Nanobody variants against a putative SirA-like protein

The target is a putative SirA-like protein from bacteria.

Target sequence: MTAQTLDVIGLKCPLPILRAKKALAQMQADEVLTVLATDHGAPDDFAAFCRQTGHVLLESSVREDGVFQLVVKHK

Starting nanobody: QLQLVESGGGLVQAGGSLRLSCTASGSTFVMGWFRQGPGKEREFVASIFTDDSMTFYVDSVKGRFTISRDNAKNTLYLQMNSLKSEDTAVYYCAASTSVARDEFQHWGKGTRVTVSS

A model of the two together, with the target as the first chain:
């Protein structure tokens, strides 16, 4: 399973979503994108994004260093 | 170059409503509204993606502001309800035509919104 990491630490709404949309558009079904973000709205934004697009949000967690980890499977 | 022209700003009493418009001269990936209050840094307000119309808002305006877009006219709207004095600012229309950059590349001149008590 191919996995990719998108580093959007320091970027604020809506830039993390913009970058994720672009990355996912170049990926195949079932491939996984791991997004690293610090914007406080990112967990809610990515949940809404996945609900609207059909992508699957496999993980929404916070690391010990405060970075959000959002794992998205392409639909 | 992409041009963005705002309109609809004005003076309104607290609790009132205003609708801002912004016409774009060309294609965009995302459009949004930013605002700058007196003595403050410019802040994100709302955005909408051109392809799927997904919307995002800063917490302080959720439930009060609605962003929308008329794709046929390349026109962005911001419906502002239940306005508060804290919403007083110059509102800027912004757009991105390239996801390779970390910021919006195109900006309007702004339209002033004043909310009085």
């Amino acid at each position: 399973m191919t996995a990719q990491t998108l580093d959007v630490i320091g970027l604020k709404c809506p830039l993390p979503i913009l970058r994720a949309k672009k990355a996912l558009a170049q990926m195949q079904a079932d491939e996984v994108l791991t997004v690293l973000a610090t914007d406080h709205g990112a967990p809610d934004d990515f949940a809404a994004f996945c609900r609207q697009t059909g992508h699957v949000l496999l993980e929404s967690s916070v690391r010990e260093d405060g970075v959000f980890q959002l794992v998205v499977k392409h639909k | 170059q992409l041009q963005l022209v705002e309109s609809g700003g004005g003076l309104v009493q607290a609790g009132g409503s205003l609708r801002l418009s912004c016409t774009a001269s060309g294609s965009t990936f995302v459009m949004g509204w930013f605002r700058q209050g007196p003595g403050k840094e410019r802040e994100f307000v709302a955005s909408i993606f051109t392809d799927d119309s997904m919307t995002f808002y800063v917490d302080s305006v959720k439930g009060r502001f609605t962003i929308s877009r008329d794709n046929a006219k390349n026109t962005l709207y911001l419906q502002m309800n239940s306005l508060k004095s804290e919403d007083t600012a110059v509102y800027y229309c912004a757009a991105s035509t390239s996801v390779a950059r970390d910021e919006f590349q195109h900006w309007g001149k702004g339209t002033r919104v004043t909310v009085s008590s």

Every structure and binding outcome described here is computed, and none is measured in an experiment.

1. Problem: The starting nanobody is the first parent, meaning the best design so far. How does it respond to F56→R, at the end of CDR2, with V99→I in CDR3? Solution: Predicted binding is reduced, and neither swap is kept. In the parent, F56 lies against target C13, I17 and D45, and V99 against target K22. The variant cannot be placed reliably, so its contacts are unknown. Putting a charge on a partly nonpolar patch may be costly, but either swap could be responsible.

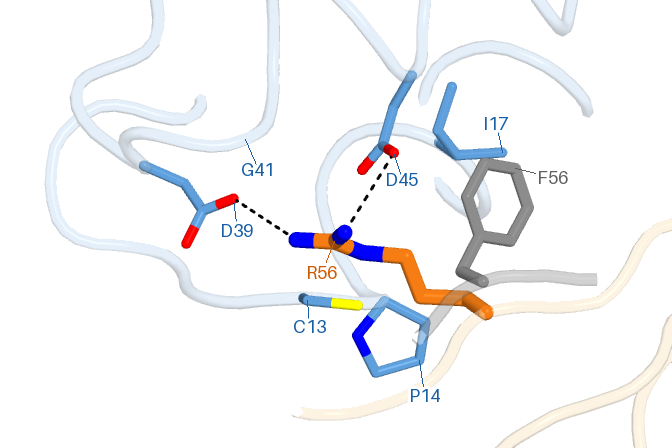
F56→R beside target C13, P14, I17 and D45, with the old side chain gray, the new one orange and target residues blue. These views use one predicted model apiece and draw its polar contacts as dashes; the text counts only contacts that most of the models share.

2. Problem: What does F49→V do in the binder's CDR2? Solution: The design underperforms in silico, so phenylalanine stays. The parent's ring spans I17, L18 and K21 on a target helix. No dependable pose emerges for the variant, but valine is probably too short to cover that surface.

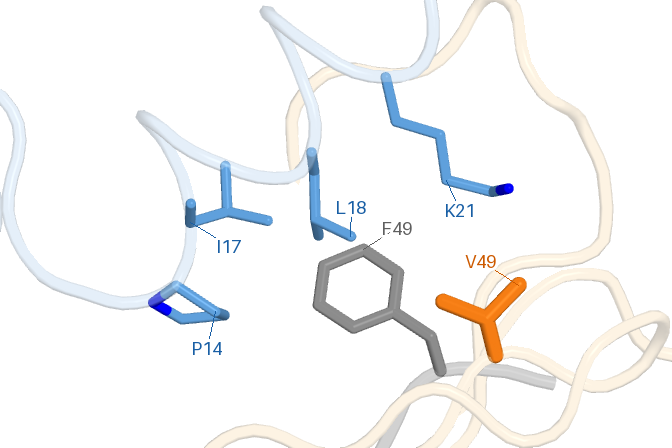
Binder F49→V with target P14, I17, L18 and K21.

3. Problem: How does the binder fare with S47→N at the edge of CDR2 and D102→Q in CDR3? Solution: Predicted binding is essentially unchanged, and the parent stays. Asparagine rests on target P14 as serine does. Binder D102 has no consistent partner, and glutamine only grazes target R19, so the interface gains little.

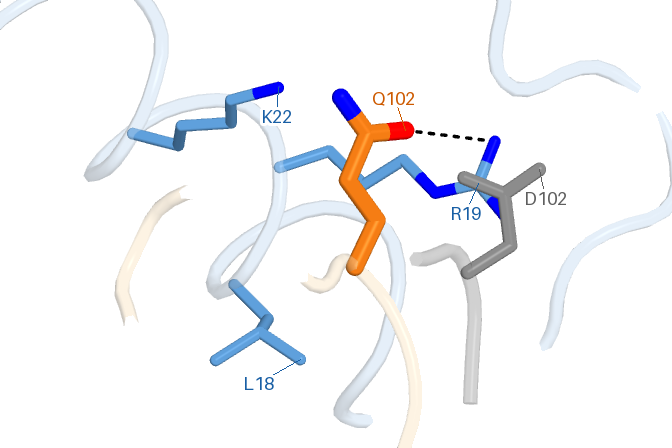
D102→Q near target L18, R19 and K22, with the parent overlaid on the new pose.

4. Problem: What follows from V99→Q in the binder's CDR3? Solution: The design is about level with the parent in silico and is not adopted. Both side chains lean on target K22, suggesting that this contact tolerates a polar residue as well as a nonpolar one.

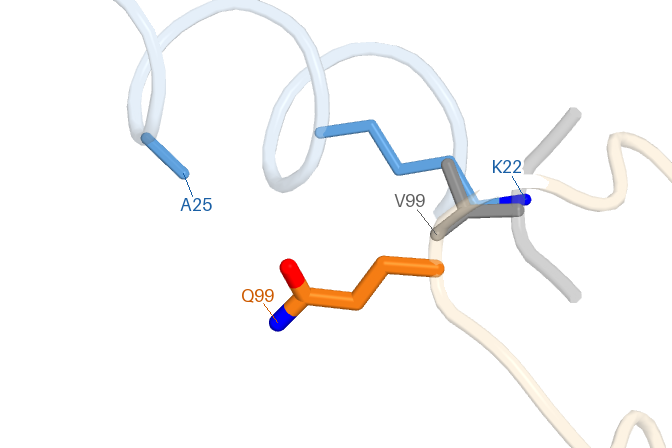
V99→Q near target K22 and A25, with the parent overlaid on the new pose.

5. Problem: What happens when CDR3 takes both S96→V and D102→E? Solution: Predicted binding is improved, and this design becomes the parent. Neither old residue touches the target consistently. Valine now meets target L18, while the longer glutamate lies along target L18, R19 and K22 and forms salt bridges with the last two. Both nonpolar contact and charge pairing could help, and their shares cannot be separated.

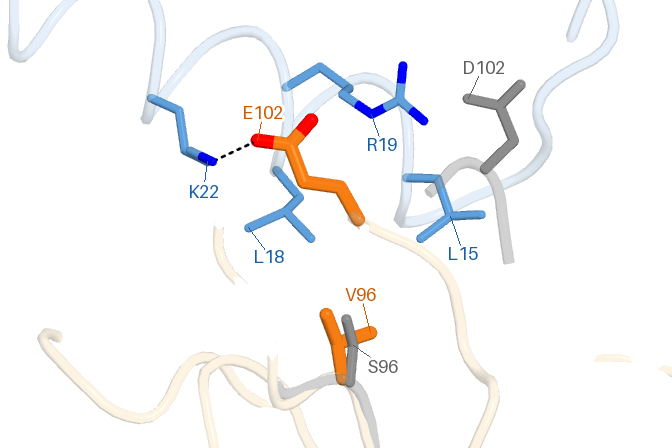
S96→V and D102→E with target L15, L18, R19 and K22, the parent superimposed on the new pose.

6. Problem: How does A100→D fare alongside E102→D, which restores the binder's earlier aspartate? Solution: The pair outperforms the parent in silico, and both swaps carry forward. Where alanine has no steady contact, D100 makes a salt bridge with target K22 and a backbone hydrogen bond to target R19. Position 102 keeps its bridge to R19 and trades its packing along the helix for target L11. Binder V99 and R101 also gain backbone hydrogen bonds to R19, and V99 reaches target L18. CDR3 seems to settle into a fit that outweighs two lost contacts, binder F44 with target P14 and binder F104 with target L15.

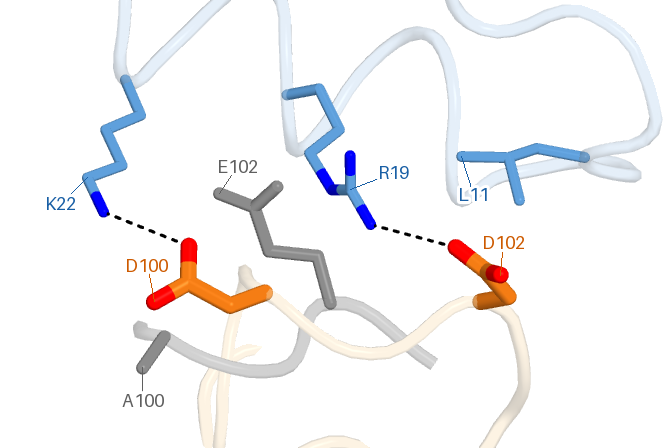
A100→D and E102→D with target L11, R19 and K22, the parent superimposed on the new pose.

7. Problem: What is the effect of reversing a CDR3 charge with R101→D? Solution: Predicted binding is improved, making this the new parent. The backbone hydrogen bond to target R19 persists, and binder V96 gains contact with target L15. Aspartate forms no new salt bridge, but it plausibly sits more comfortably than arginine near the positive R19.

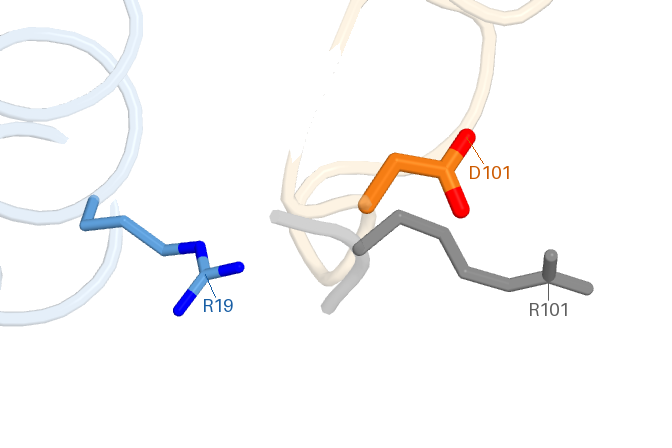
R101→D beside target R19.

8. Problem: What does V30→W do in the binder's CDR1? Solution: The design underperforms by a wide margin in silico, and valine stays. Valine touches target L18, whereas tryptophan lies on target P14. Binder S47 and F49 both lose P14, and binder F56 loses target C13. The bulky indole appears to crowd its neighbours off this target loop.

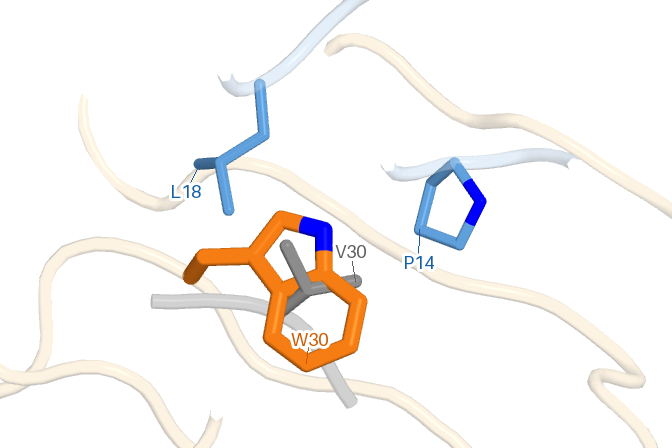
V30→W with target P14 and L18.

9. Problem: How does the binder respond to M54→F in CDR2 with V96→Y in CDR3? Solution: Predicted binding is greatly reduced, and both swaps are dropped. In the parent, flexible M54 fits against target F49 and Q52, and compact V96 against target L15. Rigid rings may not fit at one or both sites, though the variant's pose is too uncertain to show this.

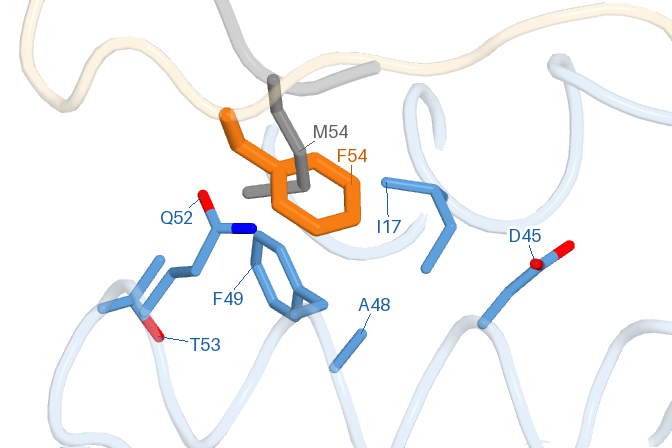
M54→F among target I17, A48, F49 and Q52.

10. Problem: What comes of adding a hydroxyl to the binder through F56→Y? Solution: The design underperforms in silico and is set aside. Tyrosine keeps target I17 and D45 but loses C13, and binder D59 comes close to the similarly charged target D44. The lost contact and the repulsion may both contribute.

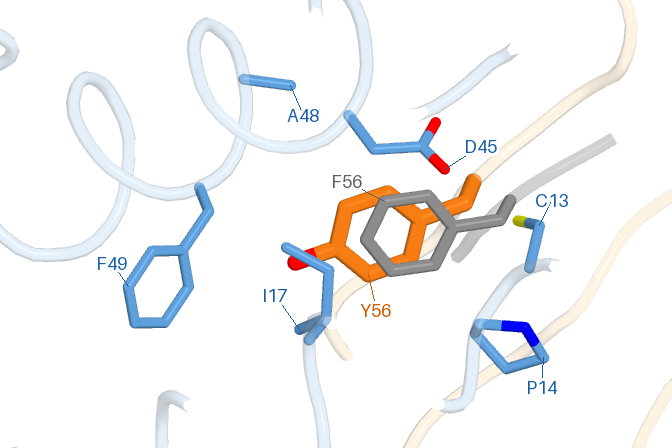
F56→Y with target C13, P14, I17 and D45.

11. Problem: What does the same addition do elsewhere in the binder, as F49→Y? Solution: Predicted binding is sharply reduced, so the parent stays. Tyrosine retains the ring's contacts with target P14, I17, L18 and K21 and adds a hydrogen bond to the backbone of P14. These contacts do not explain the drop. One possibility is that stripping water from the hydroxyl costs more than the bond returns.

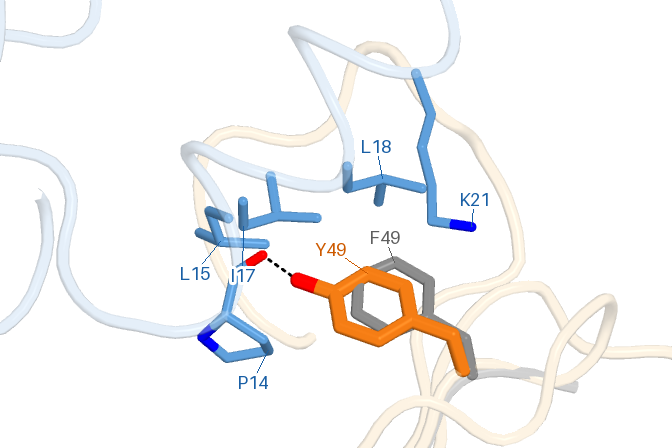
Binder F49→Y with target P14, I17, L18 and K21.

12. Problem: How does F56→Y behave when paired with V30→I in the binder's CDR1? Solution: The combination underperforms in silico and is not kept. Isoleucine holds target L18 and adds P14, while tyrosine touches P14 as well as target C13, I17 and D45. The broader contact does not account for the result. Tyrosine is a reasonable suspect given design 10, and the effect of isoleucine alone is unknown.

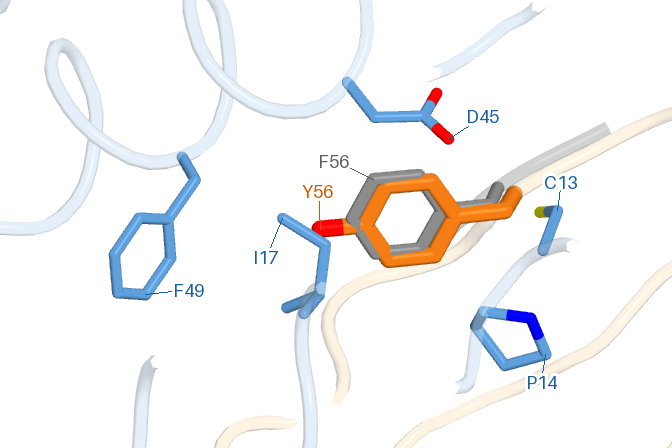
F56→Y among target C13, P14, I17, D45 and F49.

13. Problem: What happens when V96→L lengthens a CDR3 side chain? Solution: Predicted binding is reduced, and valine is retained. Both residues touch target L15, so the contacts offer no clear cause. The shorter, beta-branched valine may better suit the available space or the shape of the loop.

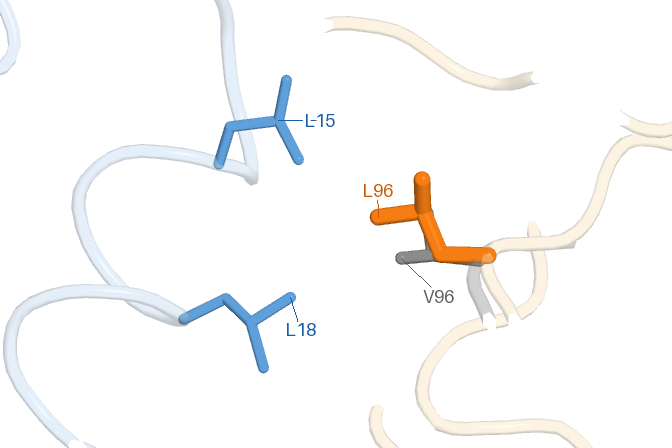
V96→L beside target L15 and L18.

14. Problem: How do the binder's CDR2 swaps D51→W and F56→M fare together? Solution: They underperform heavily in silico, and neither carries forward. Tryptophan lies against target K21 but cannot replace aspartate's salt bridge to it. Methionine keeps the partners of F56 and adds target P14. Although some contacts appear elsewhere, binder V96 loses target L15, and binder V99 loses target L18 and its hydrogen bond to R19. The missing bridge and loosened CDR3 are plausible causes, but neither swap is isolated.

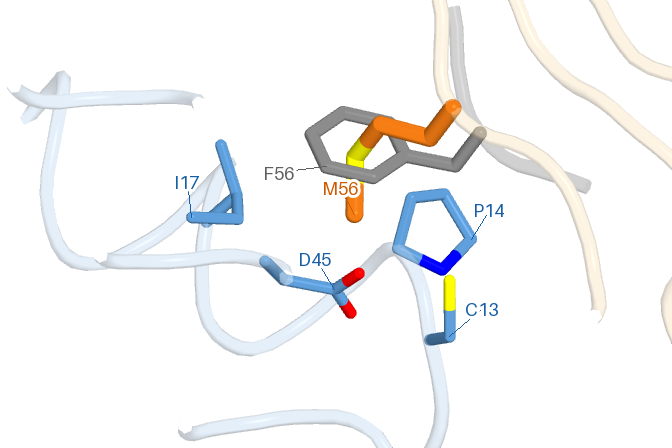
F56→M with target C13, P14, I17 and D45.

15. Problem: What does D102→E do by itself in the current parent? Solution: Predicted binding is about the same, and the parent stands. Glutamate keeps the contact with target L11 but lacks the salt bridge to target R19, suggesting that this bridge matters little in the present CDR3.

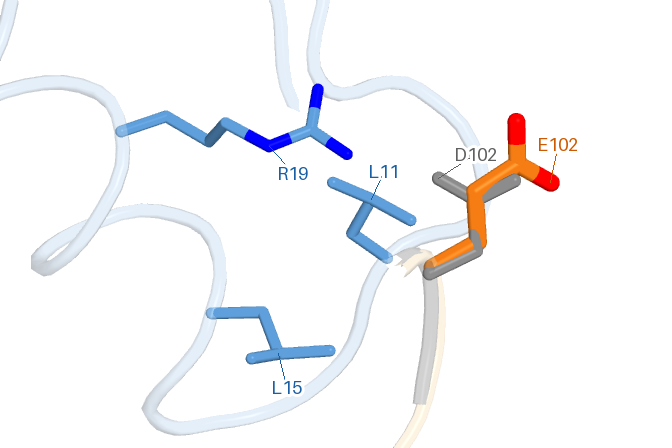
D102→E near target L11, L15 and R19.

16. Problem: What follows when the binder's CDR2 takes D51→Y and D52→W? Solution: Predicted binding is greatly reduced, and both aspartates stay. Each forms a salt bridge with target K21 in the parent. Tyrosine finds no steady partner, while tryptophan rests against target K21 and T53. Binder V30, F49 and V96 also lose target L18, P14 and L15, respectively. The new packing, here and elsewhere, apparently cannot make up for these losses and the missing charge pairs.

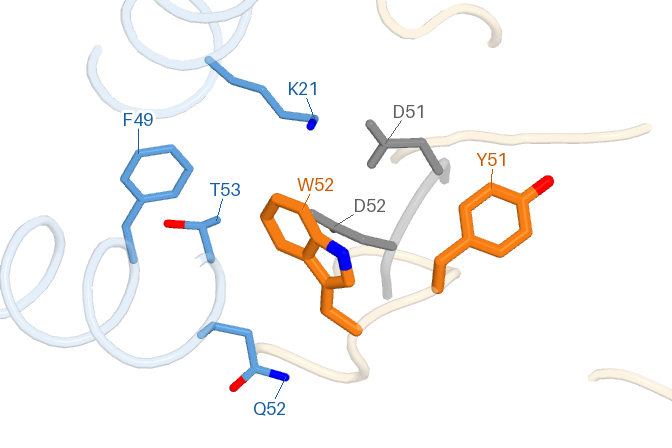
D51→Y and D52→W with target K21, F49, Q52 and T53.

17. Problem: How does the charge reversal D102→K in CDR3 affect the binder? Solution: The design outperforms the parent in silico and takes its place. Lysine keeps the contact with target L11, but the salt bridge to target R19 disappears and binder V99 loses target L18. The contacts leave the gain unexplained, though the result agrees with design 15 that this bridge is dispensable.

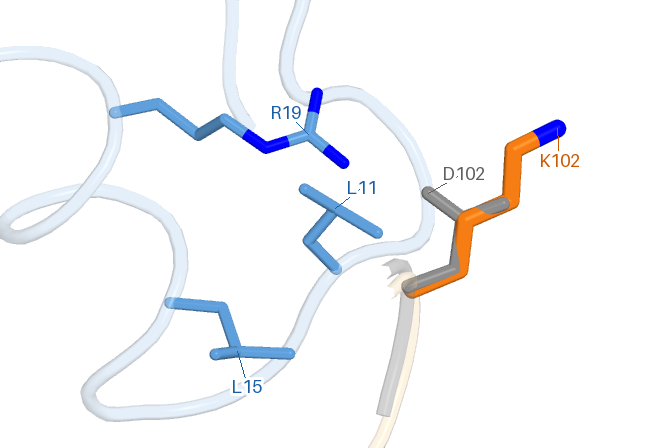
D102→K near target L11, L15 and R19.

18. Problem: What does K102→R do at the same binder position? Solution: Predicted binding is effectively unchanged, so lysine stays. Arginine also touches target L11 and adds a hydrogen bond to the backbone of target I9, while binder V99 regains target L18. However, arginine brings its positive charge close to target R19, which may cancel those gains.

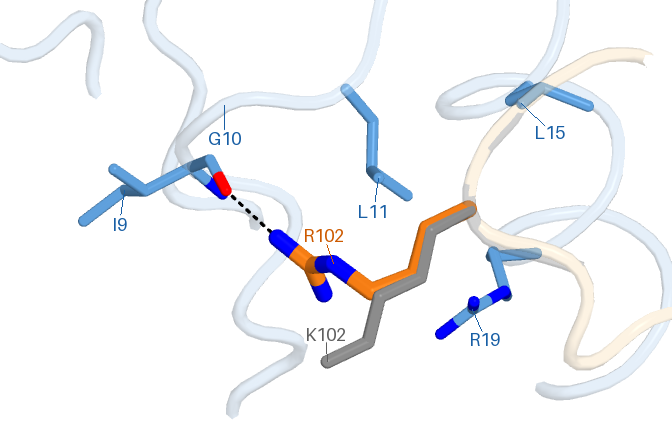
K102→R with target I9, L11, L15 and R19.

The best design overall is design 17, which far outperforms the starting nanobody in silico. It carries S96→V, A100→D, R101→D and D102→K, all in CDR3, and its interface is predicted with moderate confidence.

Final nanobody: QLQLVESGGGLVQAGGSLRLSCTASGSTFVMGWFRQGPGKEREFVASIFTDDSMTFYVDSVKGRFTISRDNAKNTLYLQMNSLKSEDTAVYYCAAVTSVDDKEFQHWGKGTRVTVSS

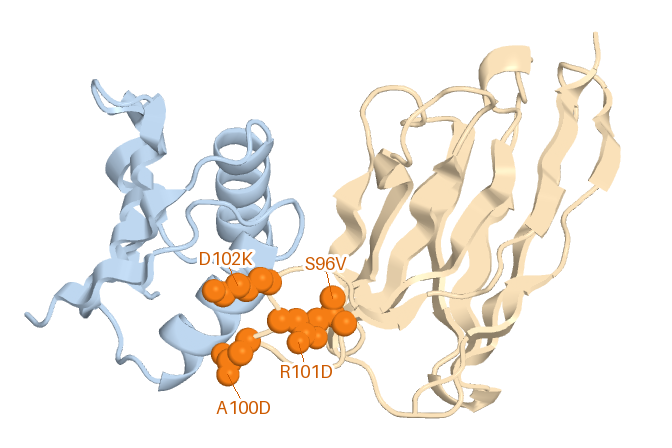
The final complex, with the target pale blue, the binder pale orange and the side chains that differ from the start shown as orange spheres.

Against this target, the predictions favor a closely fitted nonpolar centre. Binder F49 and F56 together cover target C13, P14, I17 and L18, and phenylalanine is preferred to tyrosine at both positions. Binder F29, V30, F44, S47 and F104 fill in around them, while M54 reaches target A48, F49 and Q52. Compact valines are favored at binder positions 30 and 96, the latter against target L15.

Around this centre, the predictions favor acidic residues near the target's basic helix. Binder D51 and D52 pair with target K21, binder D100 pairs with target K22, and binder positions 99 to 101 make backbone hydrogen bonds to target R19, with aspartate preferred to arginine at 101. Position 102 is the exception: it lies against target L11, and lysine or arginine does best in the final loop.

The modelled results argue against shrinking binder F49, adding hydroxyls to either central ring, enlarging V30 or V96, or trading the D51 and D52 pair for aromatics. An extra contact or hydrogen bond does not by itself mean better predicted binding.